Nanobody substitutions at a charged site on ribonuclease VapC

This site on ribonuclease VapC, from the Terrabacteria group, posed a problem of mixed chemistry. Arginine and lysine side chains shared its helices and loops with acidic groups, a methionine and a run of small residues, so a binder faced charges of both signs alongside nonpolar surface. Structures and outcomes alike were computed, and nothing was measured in a laboratory.

Target sequence: MIVLDADVIIAHFDASNVHHERAETLLTREIGEDFGANPLTLAEVLVVPARDNRLETVRTALRELEVQELPFPDDTAVKLAELRAATGLKMPDCCVLLTAEHCAARVASFDDRVIQAAITRNVEALSQ

Starting nanobody sequence: QWQLVESGGGLVQAGGSLRLSCTASGFTDSDDDMGWYRQTAGNEREWVALILRTGFTFYADSVKGRFTISRDNAKNTVYLQMNSLKPEDTAVYYCTAEDFWSFSPDDDYWGQGTPVTVSS

Co-folded model of the target and the binder:
Amino acid sequence: MIVLDADVIIAHFDASNVHHERAETLLTREIGEDFGANPLTLAEVLVVPARDNRLETVRTALRELEVQELPFPDDTAVKLAELRAATGLKMPDCCVLLTAEHCAARVASFDDRVIQAAITRNVEALSQ
Amino acid sequence: QWQLVESGGGLVQAGGSLRLSCTASGFTDSDDDMGWYRQTAGNEREWVALILRTGFTFYADSVKGRFTISRDNAKNTVYLQMNSLKPEDTAVYYCTAEDFWSFSPDDDYWGQGTPVTVSS
């Protein structure tokens, strides 16, 4: 299982994104793995599609990539508070890391703060 | 309108010290955290340090033990004390004000940058 940060998913869907090729390389290399994301991450990916009336197009692409929606665990509020206190990460990034910890998953992100926090907490991280 | 103004950059020899300052002008009713990034030519910005409004501090591994971030909330000013400087610390240093809830650094406020050169 690989938990995807929003920046990886957005870069994958936007050919003009500076990280598009980086995302393509990562997702292609790991195609044999299960992918997942928490609901907050998926909502962020879908905001621009929702505004542009492309929601179903992007939701279909997520299904074809087999990105699972991973629900937040019990006691999420406490766990997020502890993660924020330990790492200083922004709340969306805390949600990504929490989801990876809960699922015993690896995390994929292009944010070096998320990568450093994951490594410090013994979560395997993919940055490329 | 928020404006972040960095100062204190310059040329220093390896093993030396510099203190950067960043003053926020303009005011919003926000719980922004403040931090420092740095950028070398041809590379993406690298996170350096963060200080929360509450005073809690976090550092990139590459600077832990050498750099200290602090803030004076009365002056809306954040400081970066850089000790034991190495040539690899050479970069343009940017101050940031972060929204705790934002998904992307692109949604943060950024200063214009202050150059730091560490000579060997």

Numbering is sequential along each chain and follows no antibody scheme. In the starting model, binder D33, E98 and D108 formed salt bridges with target R84, R113 and K90, respectively. CDR2 covered target A86 to G88, CDR3 reached target M91, P92 and E44, and the framework met target H19, R22, R113 and Q116. Each mutant was made from the best design so far, the incumbent, and compared with it.

1. F100S, in CDR3, improved predicted binding. The phenylalanine had rested against target R84 and M91, whereas serine kept only the hydrogen bond between its backbone and that of M91. Binder Y59 and D61 also lost contacts with target Q116. These losses did not explain the gain, though a small polar residue may have let the loop settle more easily. The mutant became the incumbent.

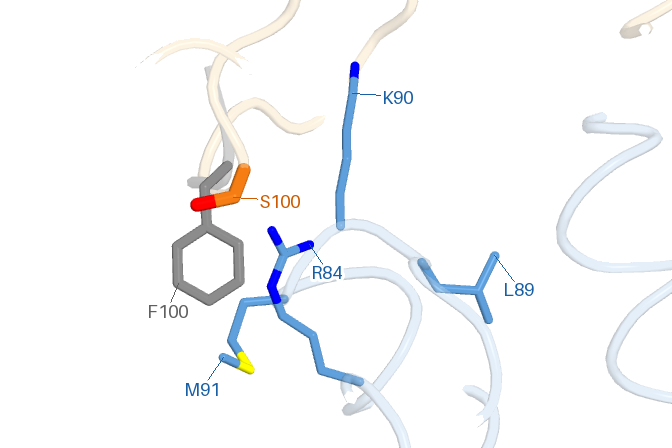
F100S is shown with the old side chain in gray, the new one in orange, and target R84, L89, K90 and M91 in blue. The close-ups each come from a single predicted structure, whose polar contacts are dashed; the text counts only contacts that most of the models share.

2. F58S, in CDR2, came out far behind in the prediction. The ring had lain across target A86, T87 and G88, while serine met only A85, and the backbone of binder W47 lost a hydrogen bond to target D112. Small residues leave their backbone accessible to a flat ring, and serine probably could not supply that coverage.

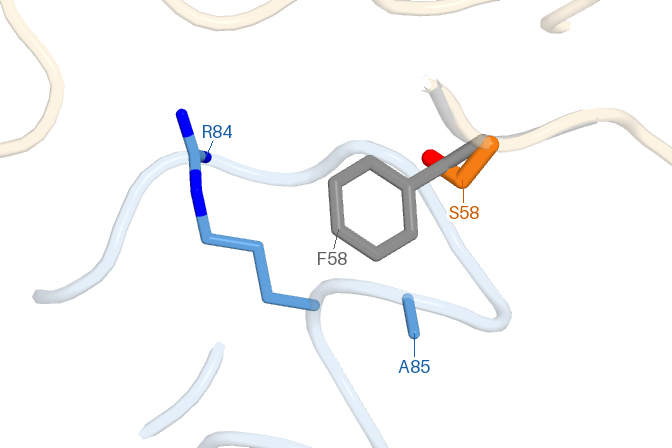
F58S appears near target R84 and A85, with the old binder laid onto the new pose.

3. S104P, in CDR3, was predicted to diminish binding greatly. Serine had only grazed target K90, and proline only grazed target E44, so direct contacts gave little explanation. Proline restricts the backbone and removes an amide hydrogen, which may have distorted the loop.

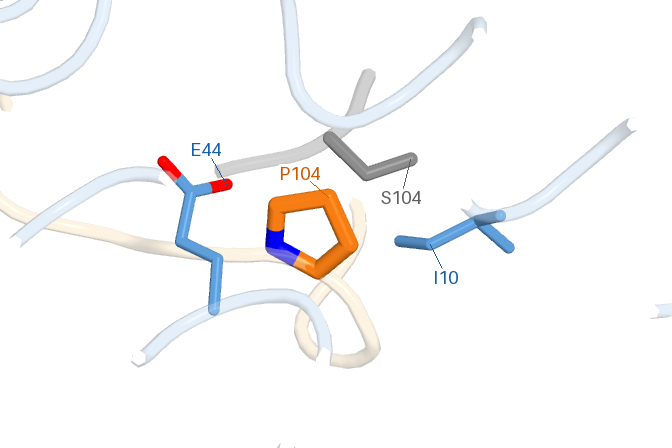
S104P appears near target I10 and E44, with the old binder laid onto the new pose.

4. With F103L, in CDR3, predicted binding was reduced. Leucine retained the contacts with target E44 and P92 but no longer reached L40, and binder W47 lost its backbone hydrogen bond to target D112. The smaller hydrophobe seemingly gave up packing without offering a polar interaction in return.

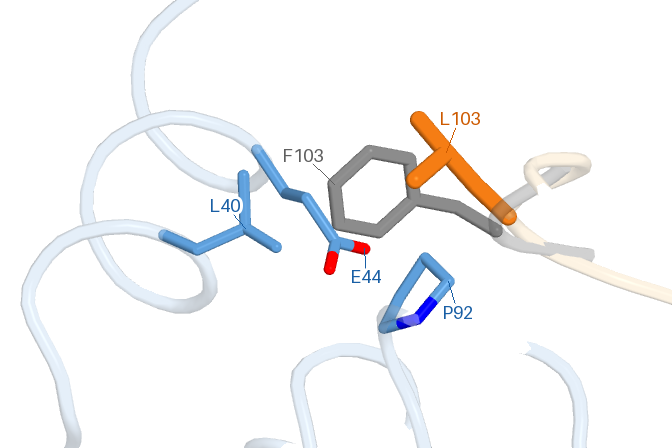
F103L is shown beside target L40, E44 and P92.

5. L52I+F58I+F103I, spanning CDR2 and CDR3, was far inferior by the score. In the incumbent, L52 had brushed target R84 and G88, F58 had covered target A86 to G88, and F103 had met target L40, E44 and P92. The mutant could not be placed reliably on the target. Exchanging flat rings for branched side chains may have spoiled the fit, but no single substitution could be blamed.

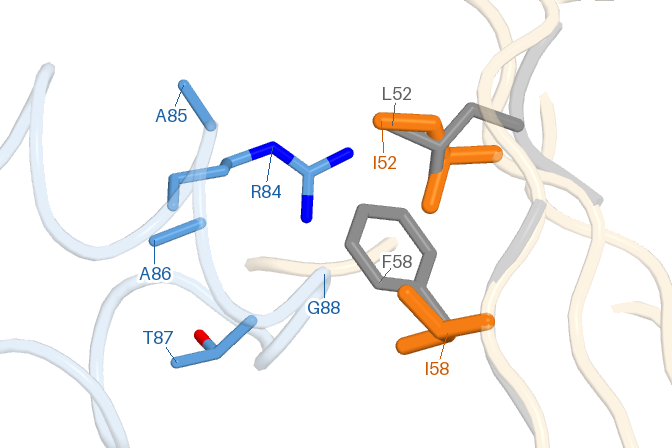
L52I and F58I are overlaid on the earlier design's pose, beside target R84 to G88.

6. F58Y+S102Q+S104N sharply reduced predicted binding. It added a hydroxyl to the CDR2 ring and enlarged two CDR3 serines, of which S102 had hydrogen-bonded to target K90 and S104 had lightly touched it. The modelled complex was too uncertain for new contacts to be read, and the separate effects remained unknown.

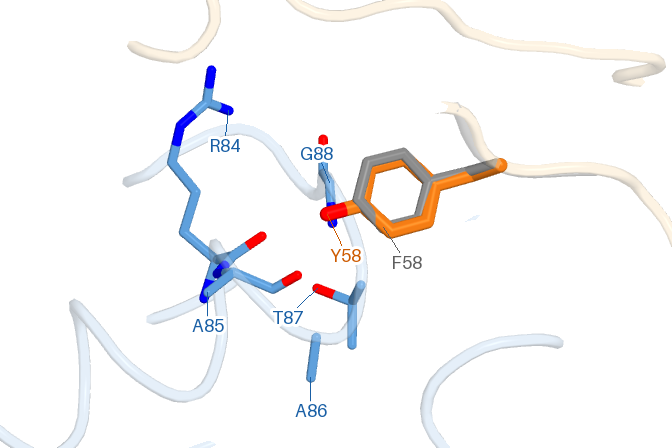
F58Y is overlaid on the earlier design's pose, beside target R84 to G88.

7. F56S, in CDR2, came out ahead in the prediction. Neither residue had a lasting contact with the target, but binder Y59 regained its backbone hydrogen bond to target Q116, and binder D61 again rested against that glutamine. The benefit was presumably indirect, perhaps through a shift in how CDR2 sat. F56S was carried forward with F100S.

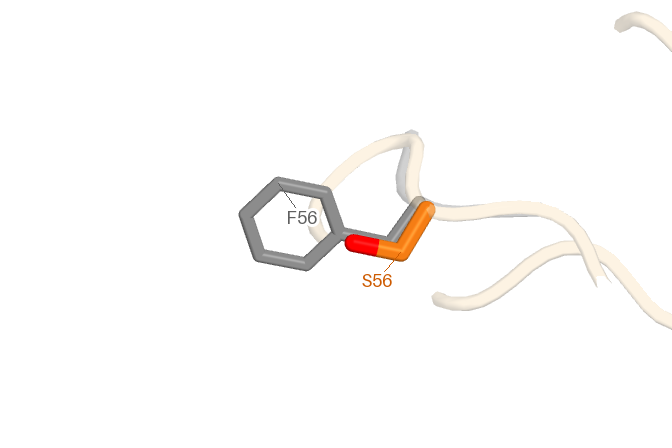
F56S is shown with no target residue close enough to draw.

8. D32R+S100L+F103S fell far behind the new incumbent in the prediction. D32, in CDR1, had not engaged the target, whereas S100 had paired with the backbone of target M91 and F103 had lain against target L40, E44 and P92. No dependable pose emerged. The CDR3 substitutions were the likelier causes, although this mutant could not separate them.

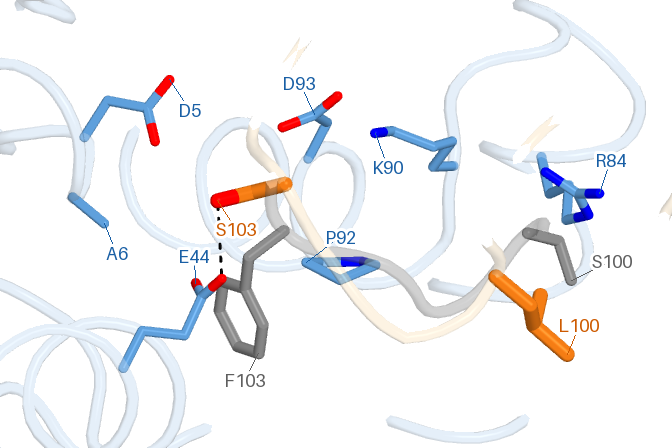
S100L and F103S are shown with target residues including E44, R84, K90 and P92.

9. S100L alone was also predicted to diminish binding severely. Where serine had supported the backbone pairing with target M91, leucine left the binder without a reliable placement, so it could have accounted for the preceding result by itself. Size was an incomplete explanation, since the original phenylalanine had kept that pairing. Leucine's branched shape may have fitted poorly.

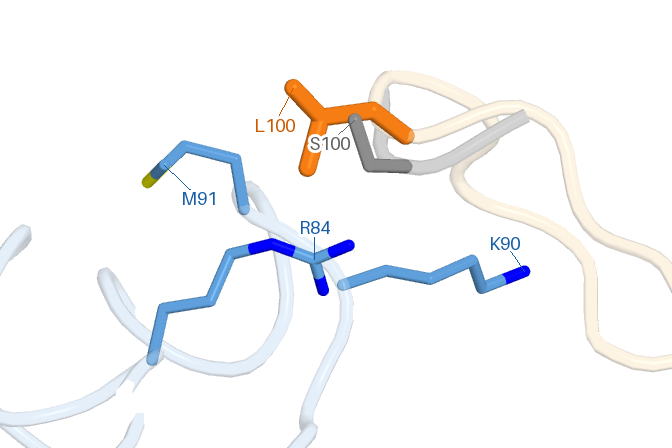
S100L is shown beside target R84, K90 and M91.

10. D107P, in CDR3, left predicted binding greatly reduced. Neither residue touched the target consistently, yet the interface shifted. Binder L52, F58 and S104 gained contacts with target R84, A85 and K90, respectively, while binder Y37 lost its hydrogen bond to target R113 and binder E44 lost its links to target H19 and R22. Proline may have reshaped the loop and tilted the framework away from these partners.

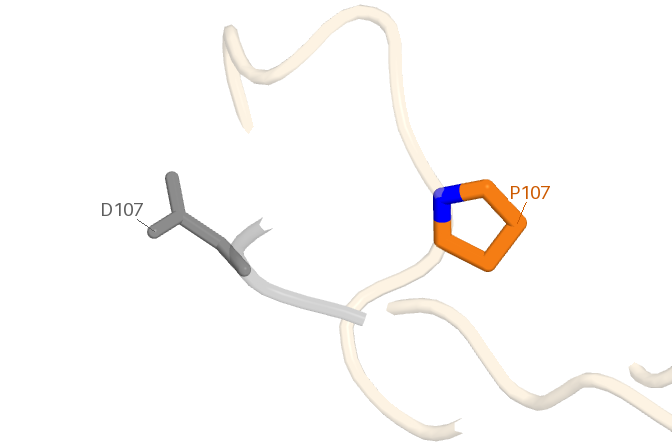
D107P is shown with the old binder laid onto the new pose and no target residue near enough to draw.

11. L52V, in CDR2, left predicted binding essentially unchanged. Leucine had sat against target G88, and the shorter valine only skimmed G88 and R84. That packing apparently contributed little, and the incumbent kept its leucine.

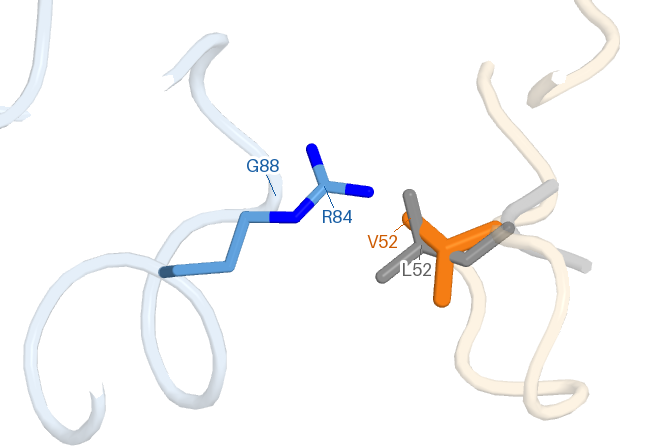
L52V is shown beside target R84 and G88.

12. D29F, in CDR1, came out about level in the prediction. Neither the acid nor the ring made a persistent target contact, which probably explained why so large a chemical change mattered so little. The incumbent stayed as it was.

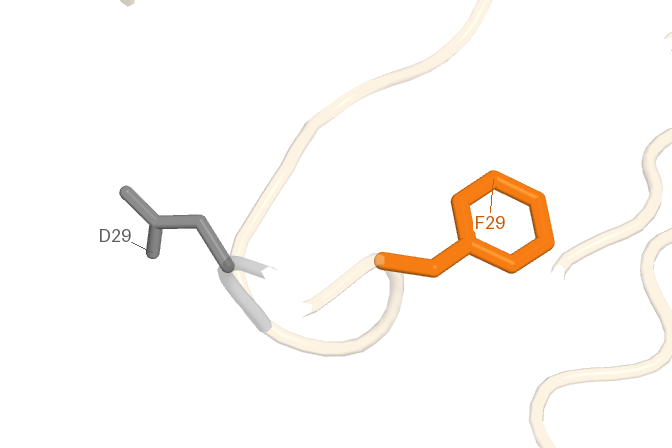
D29F is shown with the old binder laid onto the new pose and no target residue in drawing range.

13. S104E was inferior by the score. In place of serine's glancing contact with target K90, it put a carboxylate near target E44, and binder Y59 and D61 lost contacts with target Q116. Repulsion between the acids was a plausible cause. Together with the proline result, this suggested a position sensitive to both charge and backbone shape.

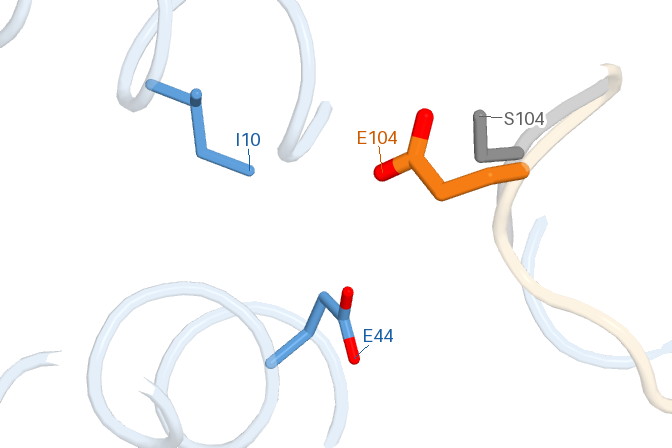
S104E is shown beside target I10 and E44.

14. With D32R alone, predicted binding was about the same. The substitution reversed a CDR1 charge, but neither side chain had a steady partner on the target. Charge here appeared to matter little, and the incumbent was retained.

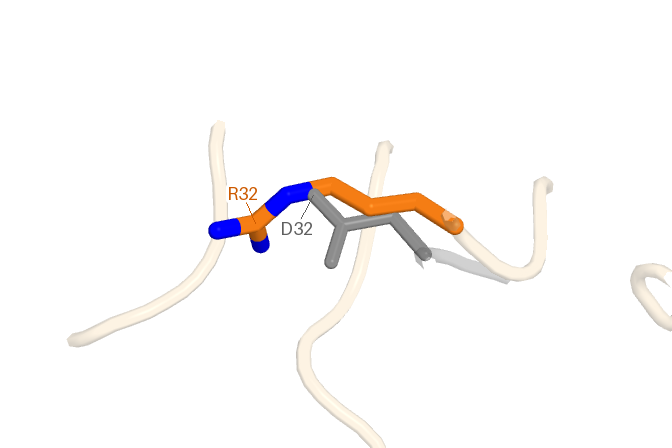
D32R is shown with no target residue close enough to draw.

15. D29F+S100L+F103S came out far behind in the prediction. It altered a noncontacting CDR1 position along with the CDR3 residues that had met target M91, L40, E44 and P92, and its placement was uncertain. Since S100L had behaved this way alone, the result said little about F103S.

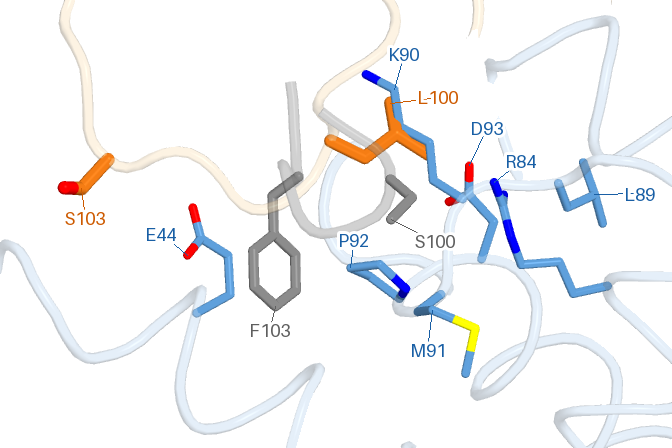
S100L and F103S are overlaid on the earlier design's pose, near target E44, R84 and L89 to D93.

16. D29F+D32R+F103S was predicted to boost binding. The CDR1 residues still had no stable target contact. S103 gave up target L40, stayed against P92 and formed a hydrogen bond with target E44, where the ring had offered only packing. Binder S102 now bonded to target K90 through its backbone instead of its side chain, binder E44 lost its salt bridge to target R22, and binder R53 approached the similarly charged target R84. A hydroxyl suits a carboxylate, and each CDR1 substitution had been neutral alone, so F103S was the likeliest contributor, though it was not isolated. All three were carried forward.

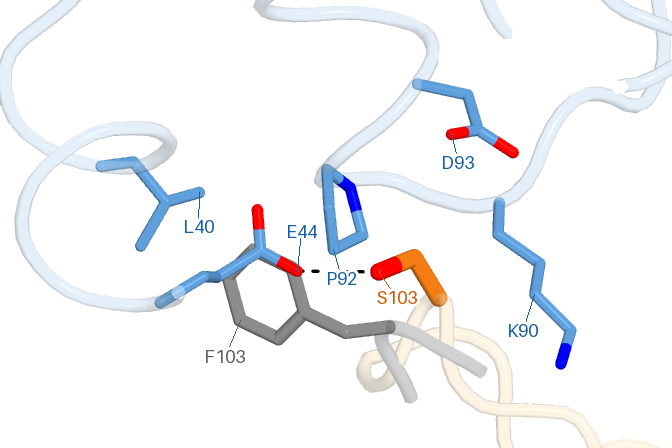
F103S is shown beside target L40, E44, K90, P92 and D93.

17. F58H+S100E+D108I greatly reduced predicted binding. Histidine stayed on target T87 and G88 and hydrogen-bonded to the T87 backbone, but lost A86. E100 kept the backbone pairing with target M91, lay against M91 and R84, and formed a salt bridge with R84. Isoleucine gave up the salt bridge from D108 to target K90, while binder L50 and L52 gained packing on target R113 and R84. The added contacts may have been outweighed by losing the lysine's acidic partner or the phenyl ring, but the substitutions were not tested separately.

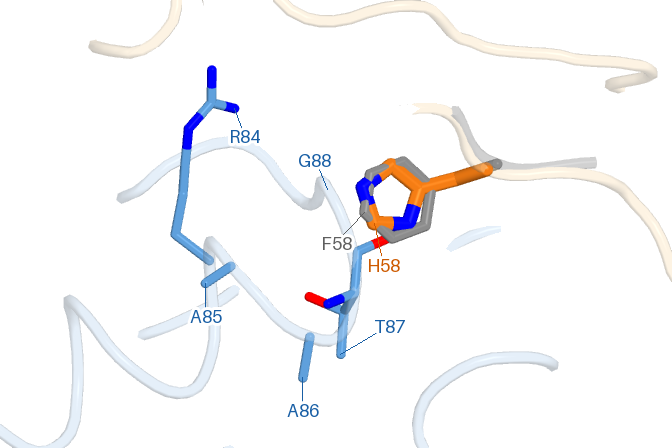
F58H is shown beside target R84, A85, A86, T87 and G88.

18. S103Q came out behind in the prediction. Glutamine lay against target E44, P92 and D93 and hydrogen-bonded to D93, but lacked serine's bond to target E44. The longer, more flexible side chain may have cost more to hold in place while supplying a less useful hydrogen bond. Serine was retained.

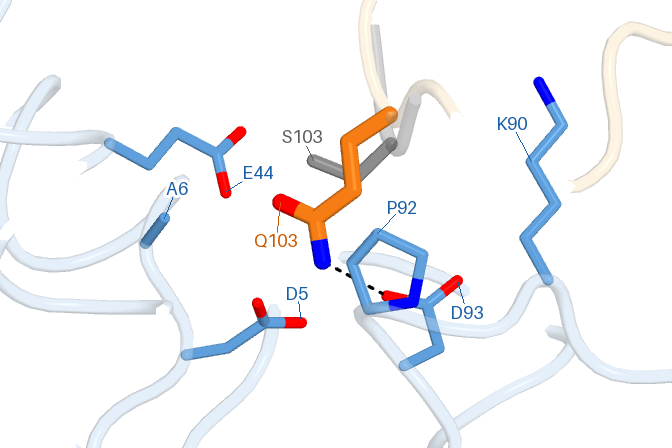
S103Q is shown with target residues including E44, K90, P92 and D93.

The best design overall was mutant 16, which carried D29F+D32R+F56S+F100S+F103S. Its predicted binding was far better than that of the start, and its interface was modelled with confidence.

Final nanobody sequence: QWQLVESGGGLVQAGGSLRLSCTASGFTFSDRDMGWYRQTAGNEREWVALILRTGSTFYADSVKGRFTISRDNAKNTVYLQMNSLKPEDTAVYYCTAEDSWSSSPDDDYWGQGTPVTVSS

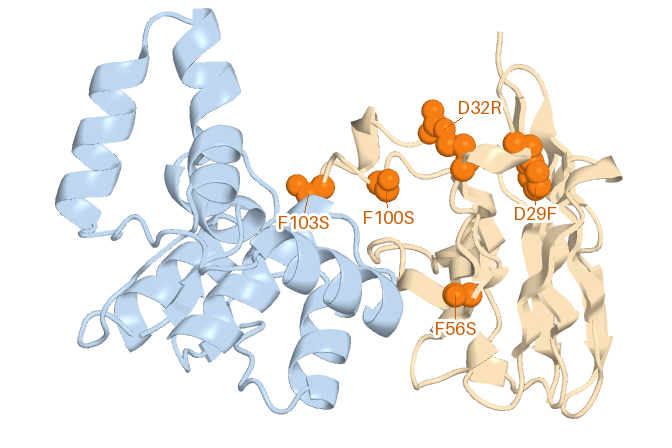
The whole final complex is shown with the target in pale blue, the binder in pale orange, and side chains that differ from the start as orange spheres.

The predictions favored a binder that met the target's basic residues with acids: binder D33 at target R84, E98 at R113 and D108 at K90. Binder Y37 and W47 also engaged target R113, binder Y59 and D61 held target Q116, and binder E44 bonded to target H19. None of these was varied alone, so the case for them rested mainly on modelled contacts. The evidence was more direct for phenylalanine at binder position 58, spread over target A86 to G88, while position 52 accepted either leucine or valine.

In CDR3, the predictions favored small polar residues around W101, which rested on target M91. Serine was the preferred residue at 100, where the backbone made the bond, and at 104, near the target's acidic E44. The best design also had serine at 102, beside target K90, and at 103, bonded to target E44. Positions 29 and 32 were tolerant, and 56 did better as serine than as phenylalanine. The changes to avoid, by these predictions, were loss of the ring at 58, leucine at 100, leucine or glutamine at 103, glutamate at 104, and proline at 104 or 107.